Client: The target is a bacterial DNA-deoxyinosine glycosylase, and the site mixes nonpolar patches with charged side chains and exposed backbone. How can one minibinder satisfy them all?

Target sequence: MAEPLRSFAPLLPPGTPSPNSARILVLGSMPGRTSLDAQQYYAHPRNAFWPIVAAHCGIDPASDYPTRVQAVLDAGIALWDVLAQCRRPGSLDSAIELAEAQPNAIAELLDAHPTITRVCCNGAEAARLYRRFGLPGAPRVELIQLPSTSPAHAGMPLAEKMRRWHAALV

Starting binder: DKDEEIKKEFLYQVKELVKYFGELLSKEKDKKEYEKLARDFIWALESLTSIYIAKLNGESLED

Backbone model:
């Protein structure tokens, strides 16, 4: 048996509620192998997350990861994943073994951050897992499923993904 | 021809990116933000190109 995968701590704006508090929580299912190896959200060079959010958050493509993170946080966007731990024999979300999957404490995070009113799931599997674990929905948050930024999900044109992501992040 | 379909799909997506970023760039009045958007357009093209070169090479897109 391969060692279980463990996801990251959430990326949140610092401090108590303020004008810069998070409005939106973006959730993946479980970080991909490249992201786990780098210990960075959406690190795979073919993952469209950073190109997609860059125009919305004012991200300079030449900026390093800490600067990109700060721009996302300054836009009121927190990042996390639905799963804290799981086994995944391949790299695809469809390979996640649900029997031993453990969710992150998302309900507790939402309770601690009442300014978050929208949860955007990056891809269908993140949305399915969110619902499977009975995590908070309406009226506490608006739950939105967005097209996956993974390069393996190539069925939707990148420009259409950008339109949908941009609309959800306003 | 599978390779020709992949090449046609790539060019279609490039045209769609030009439309999307063209609308954003045409509305942007701040020079600094315009410059960032223009560079973000190049970033999106690089991401798209990498995916389509992997497809032409028969590479897995799995992470």

Consultant: It must match both shape and polarity. Every structure and binding change here is computed, not measured.

Client: Binder Q13, in helix 1, touches target P157 and hydrogen-bonds to the L158 backbone. Binder D40, in helix 2, meets target A54 and P61. Do Q13->Y and D40->W leave the target bound more firmly?

Consultant: No, far less firmly, by prediction. No reliable pose emerges; the bulky rings may not fit.

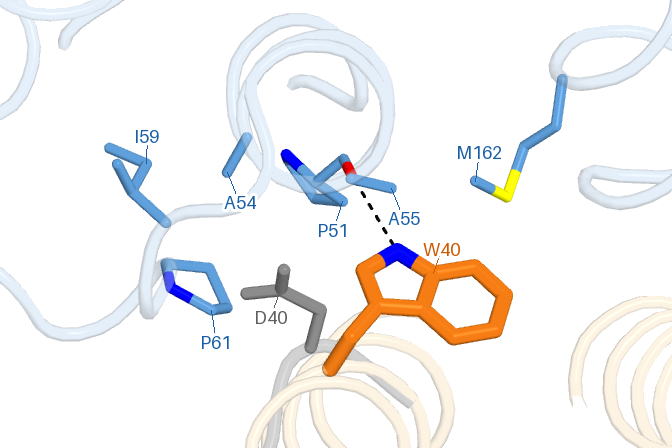
D40->W near target A54 and P61, with the old side chain gray, the new one orange and target residues blue. The close-ups each come from a single predicted structure, whose polar contacts are dashed; a bond that most other predictions lack is treated as absent in the text.

Client: The binder's tail ends in D63, which hydrogen-bonds to target R33, T34 and S91. Is Q13->F with D63->R a stronger or weaker candidate?

Consultant: Much weaker, the prediction suggests, with no dependable placement. Reversing the tail's charge could disrupt those bonds, though phenylalanine may contribute.

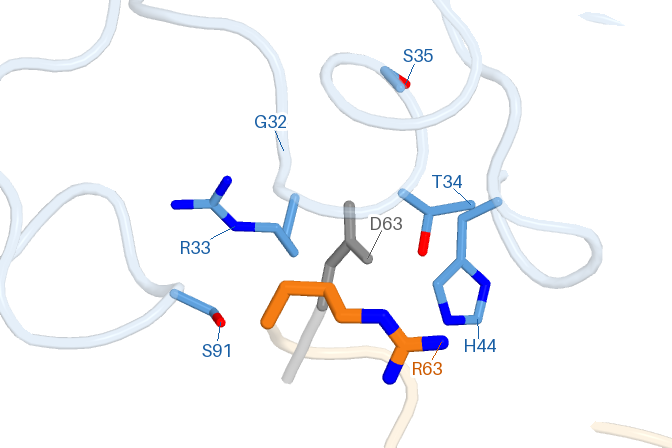
D63->R, overlaid on the earlier pose, near target R33, T34 and S91.

Client: Binder L17 rests on target L158 and A159, while binder K36 grazes target G58. Do L17->E and K36->H improve the design?

Consultant: It appears not; predicted binding worsens sharply and the pose is uncertain. Burying a charge against nonpolar residues is a plausible cost.

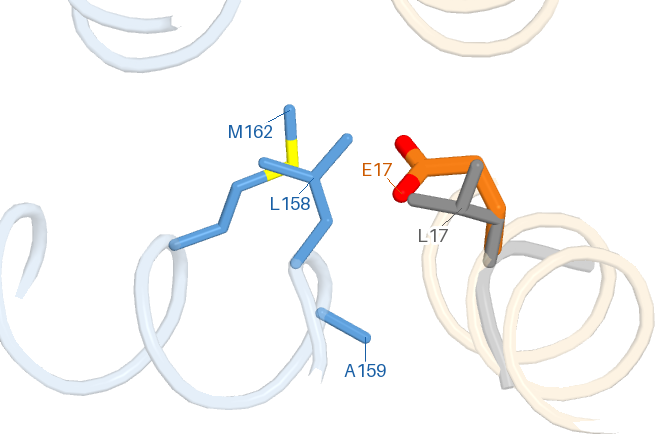
L17->E, overlaid on the earlier pose, near target L158, A159 and M162.

Client: Binder E16 forms a salt bridge with target R163, and binder E62 touches target L92. How do Q13->M, E16->N, E62->A and D63->Y alter the interaction?

Consultant: The modelled interaction is greatly diminished, without a trustworthy pose. Losing three acids may matter, but their effects are inseparable.

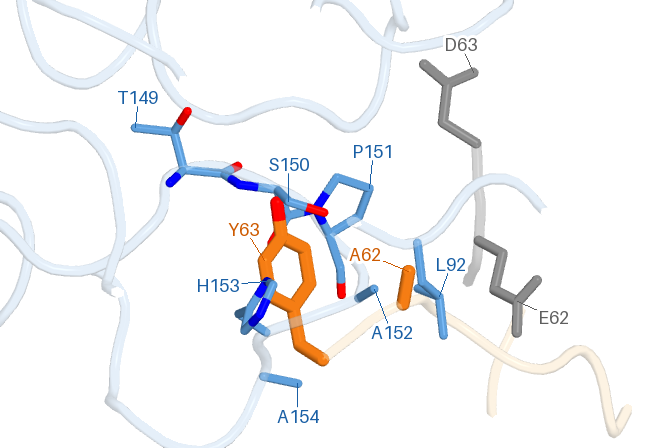
D63->Y and E62->A, overlaid on the earlier pose, near target L92 and P151.

Client: Binder A44, in helix 2, brushes target P51, L158 and M162. Does A44->I with D63->E sacrifice strength?

Consultant: Yes, much predicted strength is lost, and placement is unclear. The charge is unchanged, so crowding by isoleucine or glutamate's extra length could be responsible.

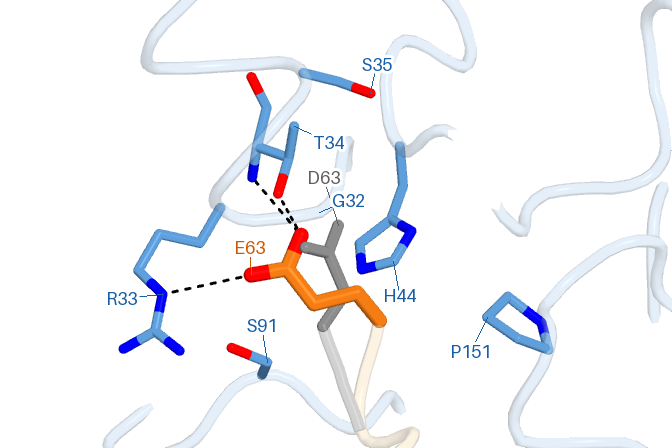
D63->E near target R33, T34 and H44.

Client: Binder E59, in the tail, pairs with target R46. I'm curious whether E59->D with D63->Q holds more firmly.

Consultant: No, the expected hold is far looser, with no settled pose. The shorter acid might miss target R46, and glutamine removes a charge.

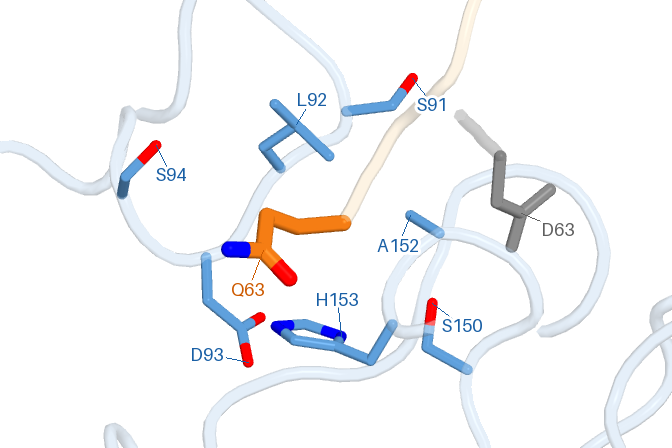
D63->Q, overlaid on the earlier pose, near target S91, D93 and S150.

Client: Binder L61 lies against target P151. Would E16->W, K36->H, D40->F and L61->I make a stronger or weaker candidate?

Consultant: Far weaker, as modelled, with unreliable contacts. Replacing two acids with large rings may crowd the interface.

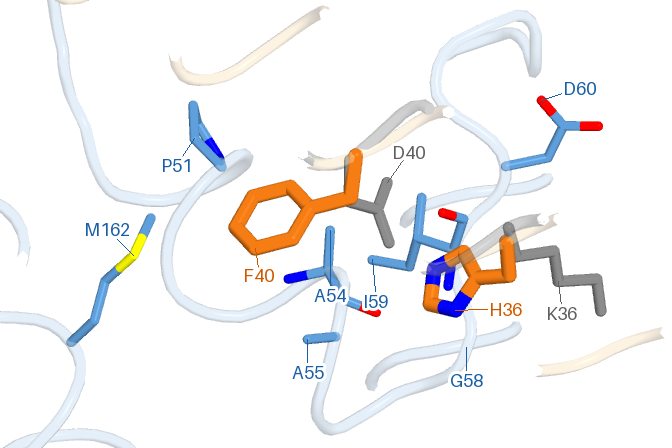
D40->F and K36->H, overlaid on the earlier pose, near target A54 and G58.

Client: Binder E9, in helix 1, scarcely reaches target A154. Is the binder improved by E9->H with L61->M?

Consultant: Apparently not; computed binding falls steeply. No credible pose remains, and the modest original contacts don't explain why.

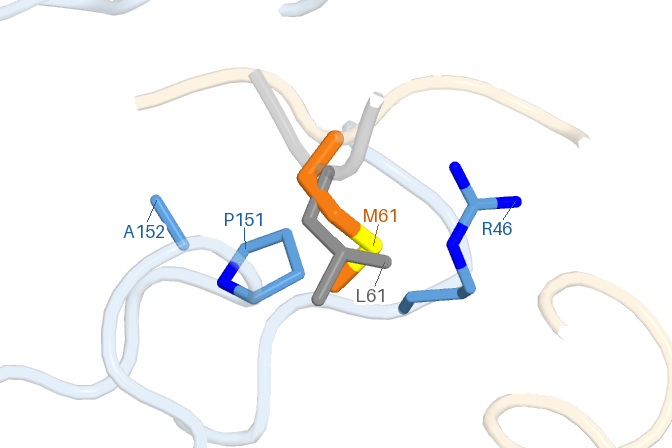
L61->M near target R46, P151 and A152.

Client: Binder K15, in helix 1, has no lasting target contact. What does K15->E with Q13->N do to the interaction?

Consultant: The predicted interaction is enhanced, making this the current lead. Binder N13 keeps glutamine's contacts. Binder Y20 gains a hydrogen bond to target H166, and binder E23 replaces E16 as partner to target R163, while some helix 2 packing is lost. The shorter amide or added negative charge may resettle helix 1; neither is isolated.

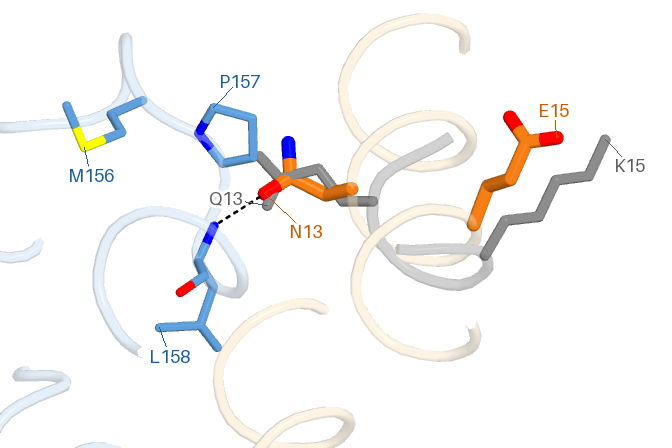
Q13->N and K15->E, with target M156, P157 and L158.

Client: In this lead, binder A44 makes only glancing contact, and D63 bonds to target T34 and S91. Does A44->I with D63->Y cost strength?

Consultant: Yes, a great deal, by prediction, and the pose is unresolved. Extra bulk or the lost carboxylate could explain it.

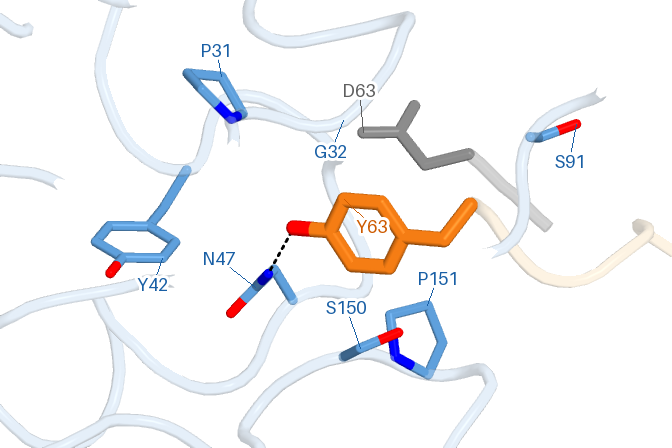
D63->Y near target G32, S91 and P151.

Client: Binder F21, in helix 1, leans on target M162, and binder E62 still meets target L92. Do F21->N and E62->L tighten the grip?

Consultant: No, the modelled grip is much weaker, with no convincing pose. Asparagine probably covers methionine poorly, though the tail also loses an acid.

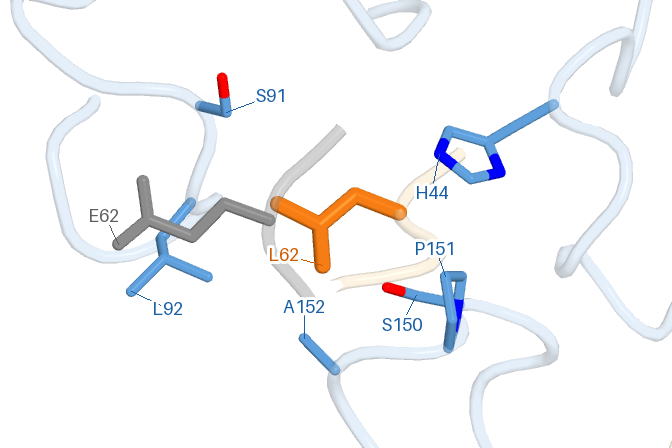
E62->L, overlaid on the earlier pose, near target S91 and L92.

Client: Binder W43, in helix 2, nestles among target W50, P51, A54, I59, P61 and R68; binder R39 skims that P61. Is a candidate with E9->K, R39->K, W43->F and D63->Q stronger or weaker?

Consultant: Much weaker in prediction, and its position is doubtful. Phenylalanine may underfill tryptophan's pocket, but any of the four could contribute.

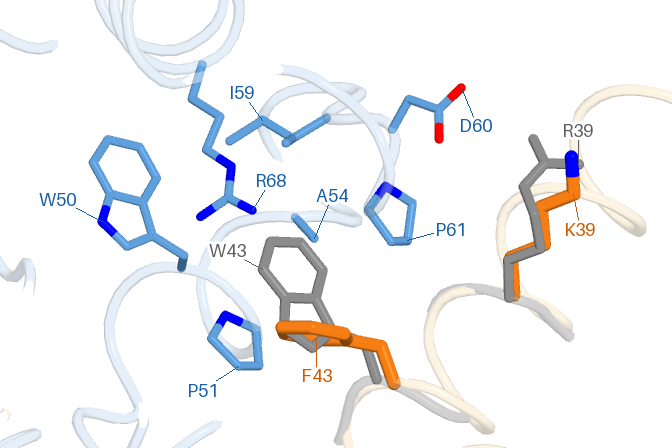
W43->F and R39->K, overlaid on the earlier pose, near target W50, P61 and R68.

Client: The binder's own A54, in helix 2, touches target R46. Is A54->S with D63->R an improvement?

Consultant: It appears not; expected binding drops sharply. Neither new residue keeps steady contact, and the pose shifts, taking binder N13 from target P157 toward A159. Arginine plausibly releases the tail.

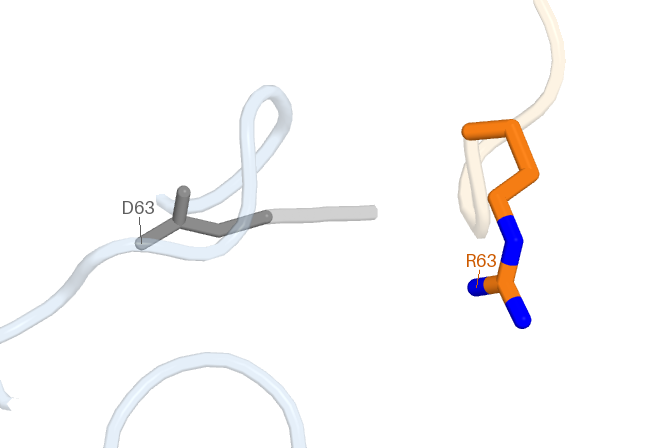
D63->R, with the old binder overlaid on the new pose and no target residue close enough to draw.

Client: Binder E59 still bridges to target R46, which binder S60 just brushes. How do E59->Q and S60->D change the interaction?

Consultant: It is greatly diminished in the prediction, with no secure pose. An acid one position along may not replace the lost bridge.

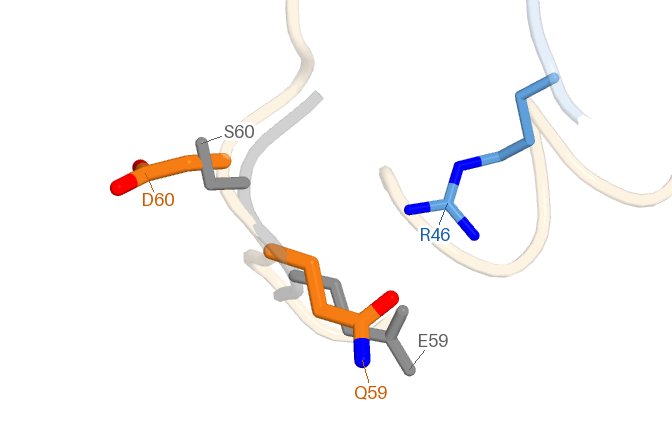
E59->Q and S60->D near target R46.

Client: Binder N13 meets target P157 and L158, and binder D40 now touches target A55. Binder A54 and L61 contact target R46 and P151, respectively. Do N13->E, D40->I, A54->S and L61->D sacrifice strength?

Consultant: No, predicted strength improves, and this becomes the current lead. Binder E13 and S54 keep their predecessors' contacts, while I40 settles against target A54 and P61. Binder D61 forms a salt bridge with target R46, touches P151 and A152, and bonds through its backbone to target S91. Binder E16 and R39 gain bridges to target R163 and D60, respectively. Better nonpolar packing and charge pairing probably help, though no single mutation can take credit.

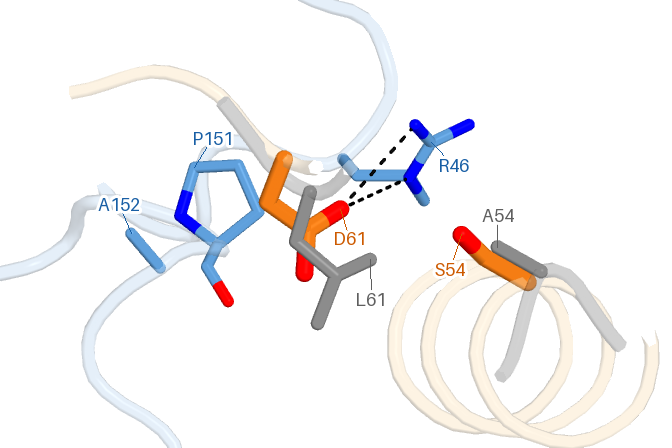
L61->D and A54->S near target R46, P151 and A152.

Client: Besides its bridge, binder R39 touches target P61, and binder I51, in helix 2, lies against target R46. Do R39->K and I51->D bind the target more firmly?

Consultant: No, far less firmly, as computed. Binder K39 still touches target P61 but lacks the bridge, and binder D51 hardly reaches target R46. Lysine may be too short, and an opposite charge apparently cannot replace isoleucine's packing.

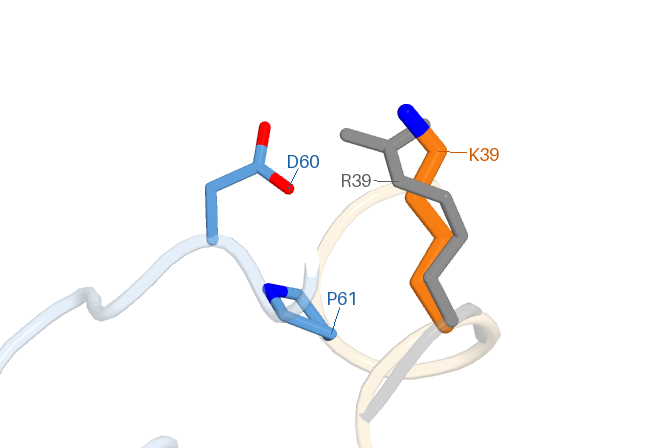
R39->K near target D60 and P61.

Client: Which design is best overall?

Consultant: The current lead, carrying Q13->E, K15->E, D40->I, A54->S and L61->D. It is predicted to bind far better than the start, with a confidently modelled interface.

Final binder: DKDEEIKKEFLYEVEELVKYFGELLSKEKDKKEYEKLARIFIWALESLTSIYISKLNGESDED

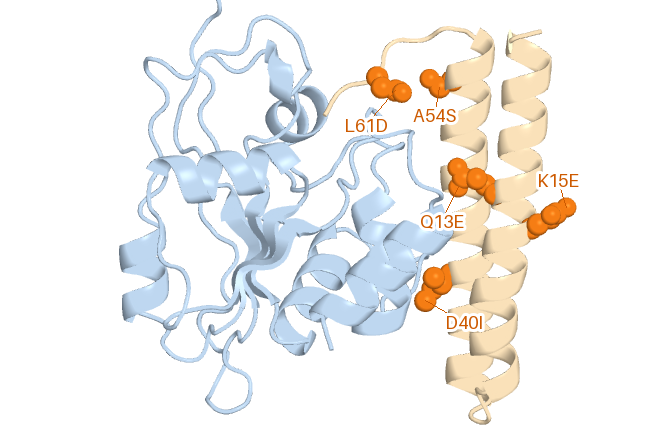
The final complex, with the target pale blue, the binder pale orange and side chains differing from the start as orange spheres.

Client: What does this target want from a binder?

Consultant: The predictions favor a nonpolar center: binder L17, Y20, F21 and L48 over the target's L158 to M162 patch, with binder I40 and W43 around target A54 and P61. Complementary charges surround it, pairing binder E16, R39 and D61 with target R163, D60 and R46, respectively, while binder I51 lies against that last arginine. They also favor asparagine or glutamate at binder position 13, and an acidic tail, where E62 ends up bonding to target R33 and T34, and binder D63 to target S91, D93 and S150.

Because mutations come in groups, the cautions are inferences: avoid aromatics at binder positions 13 and 40, polar replacements at 17, 21 and 51, a smaller ring at 43, and replacing D63.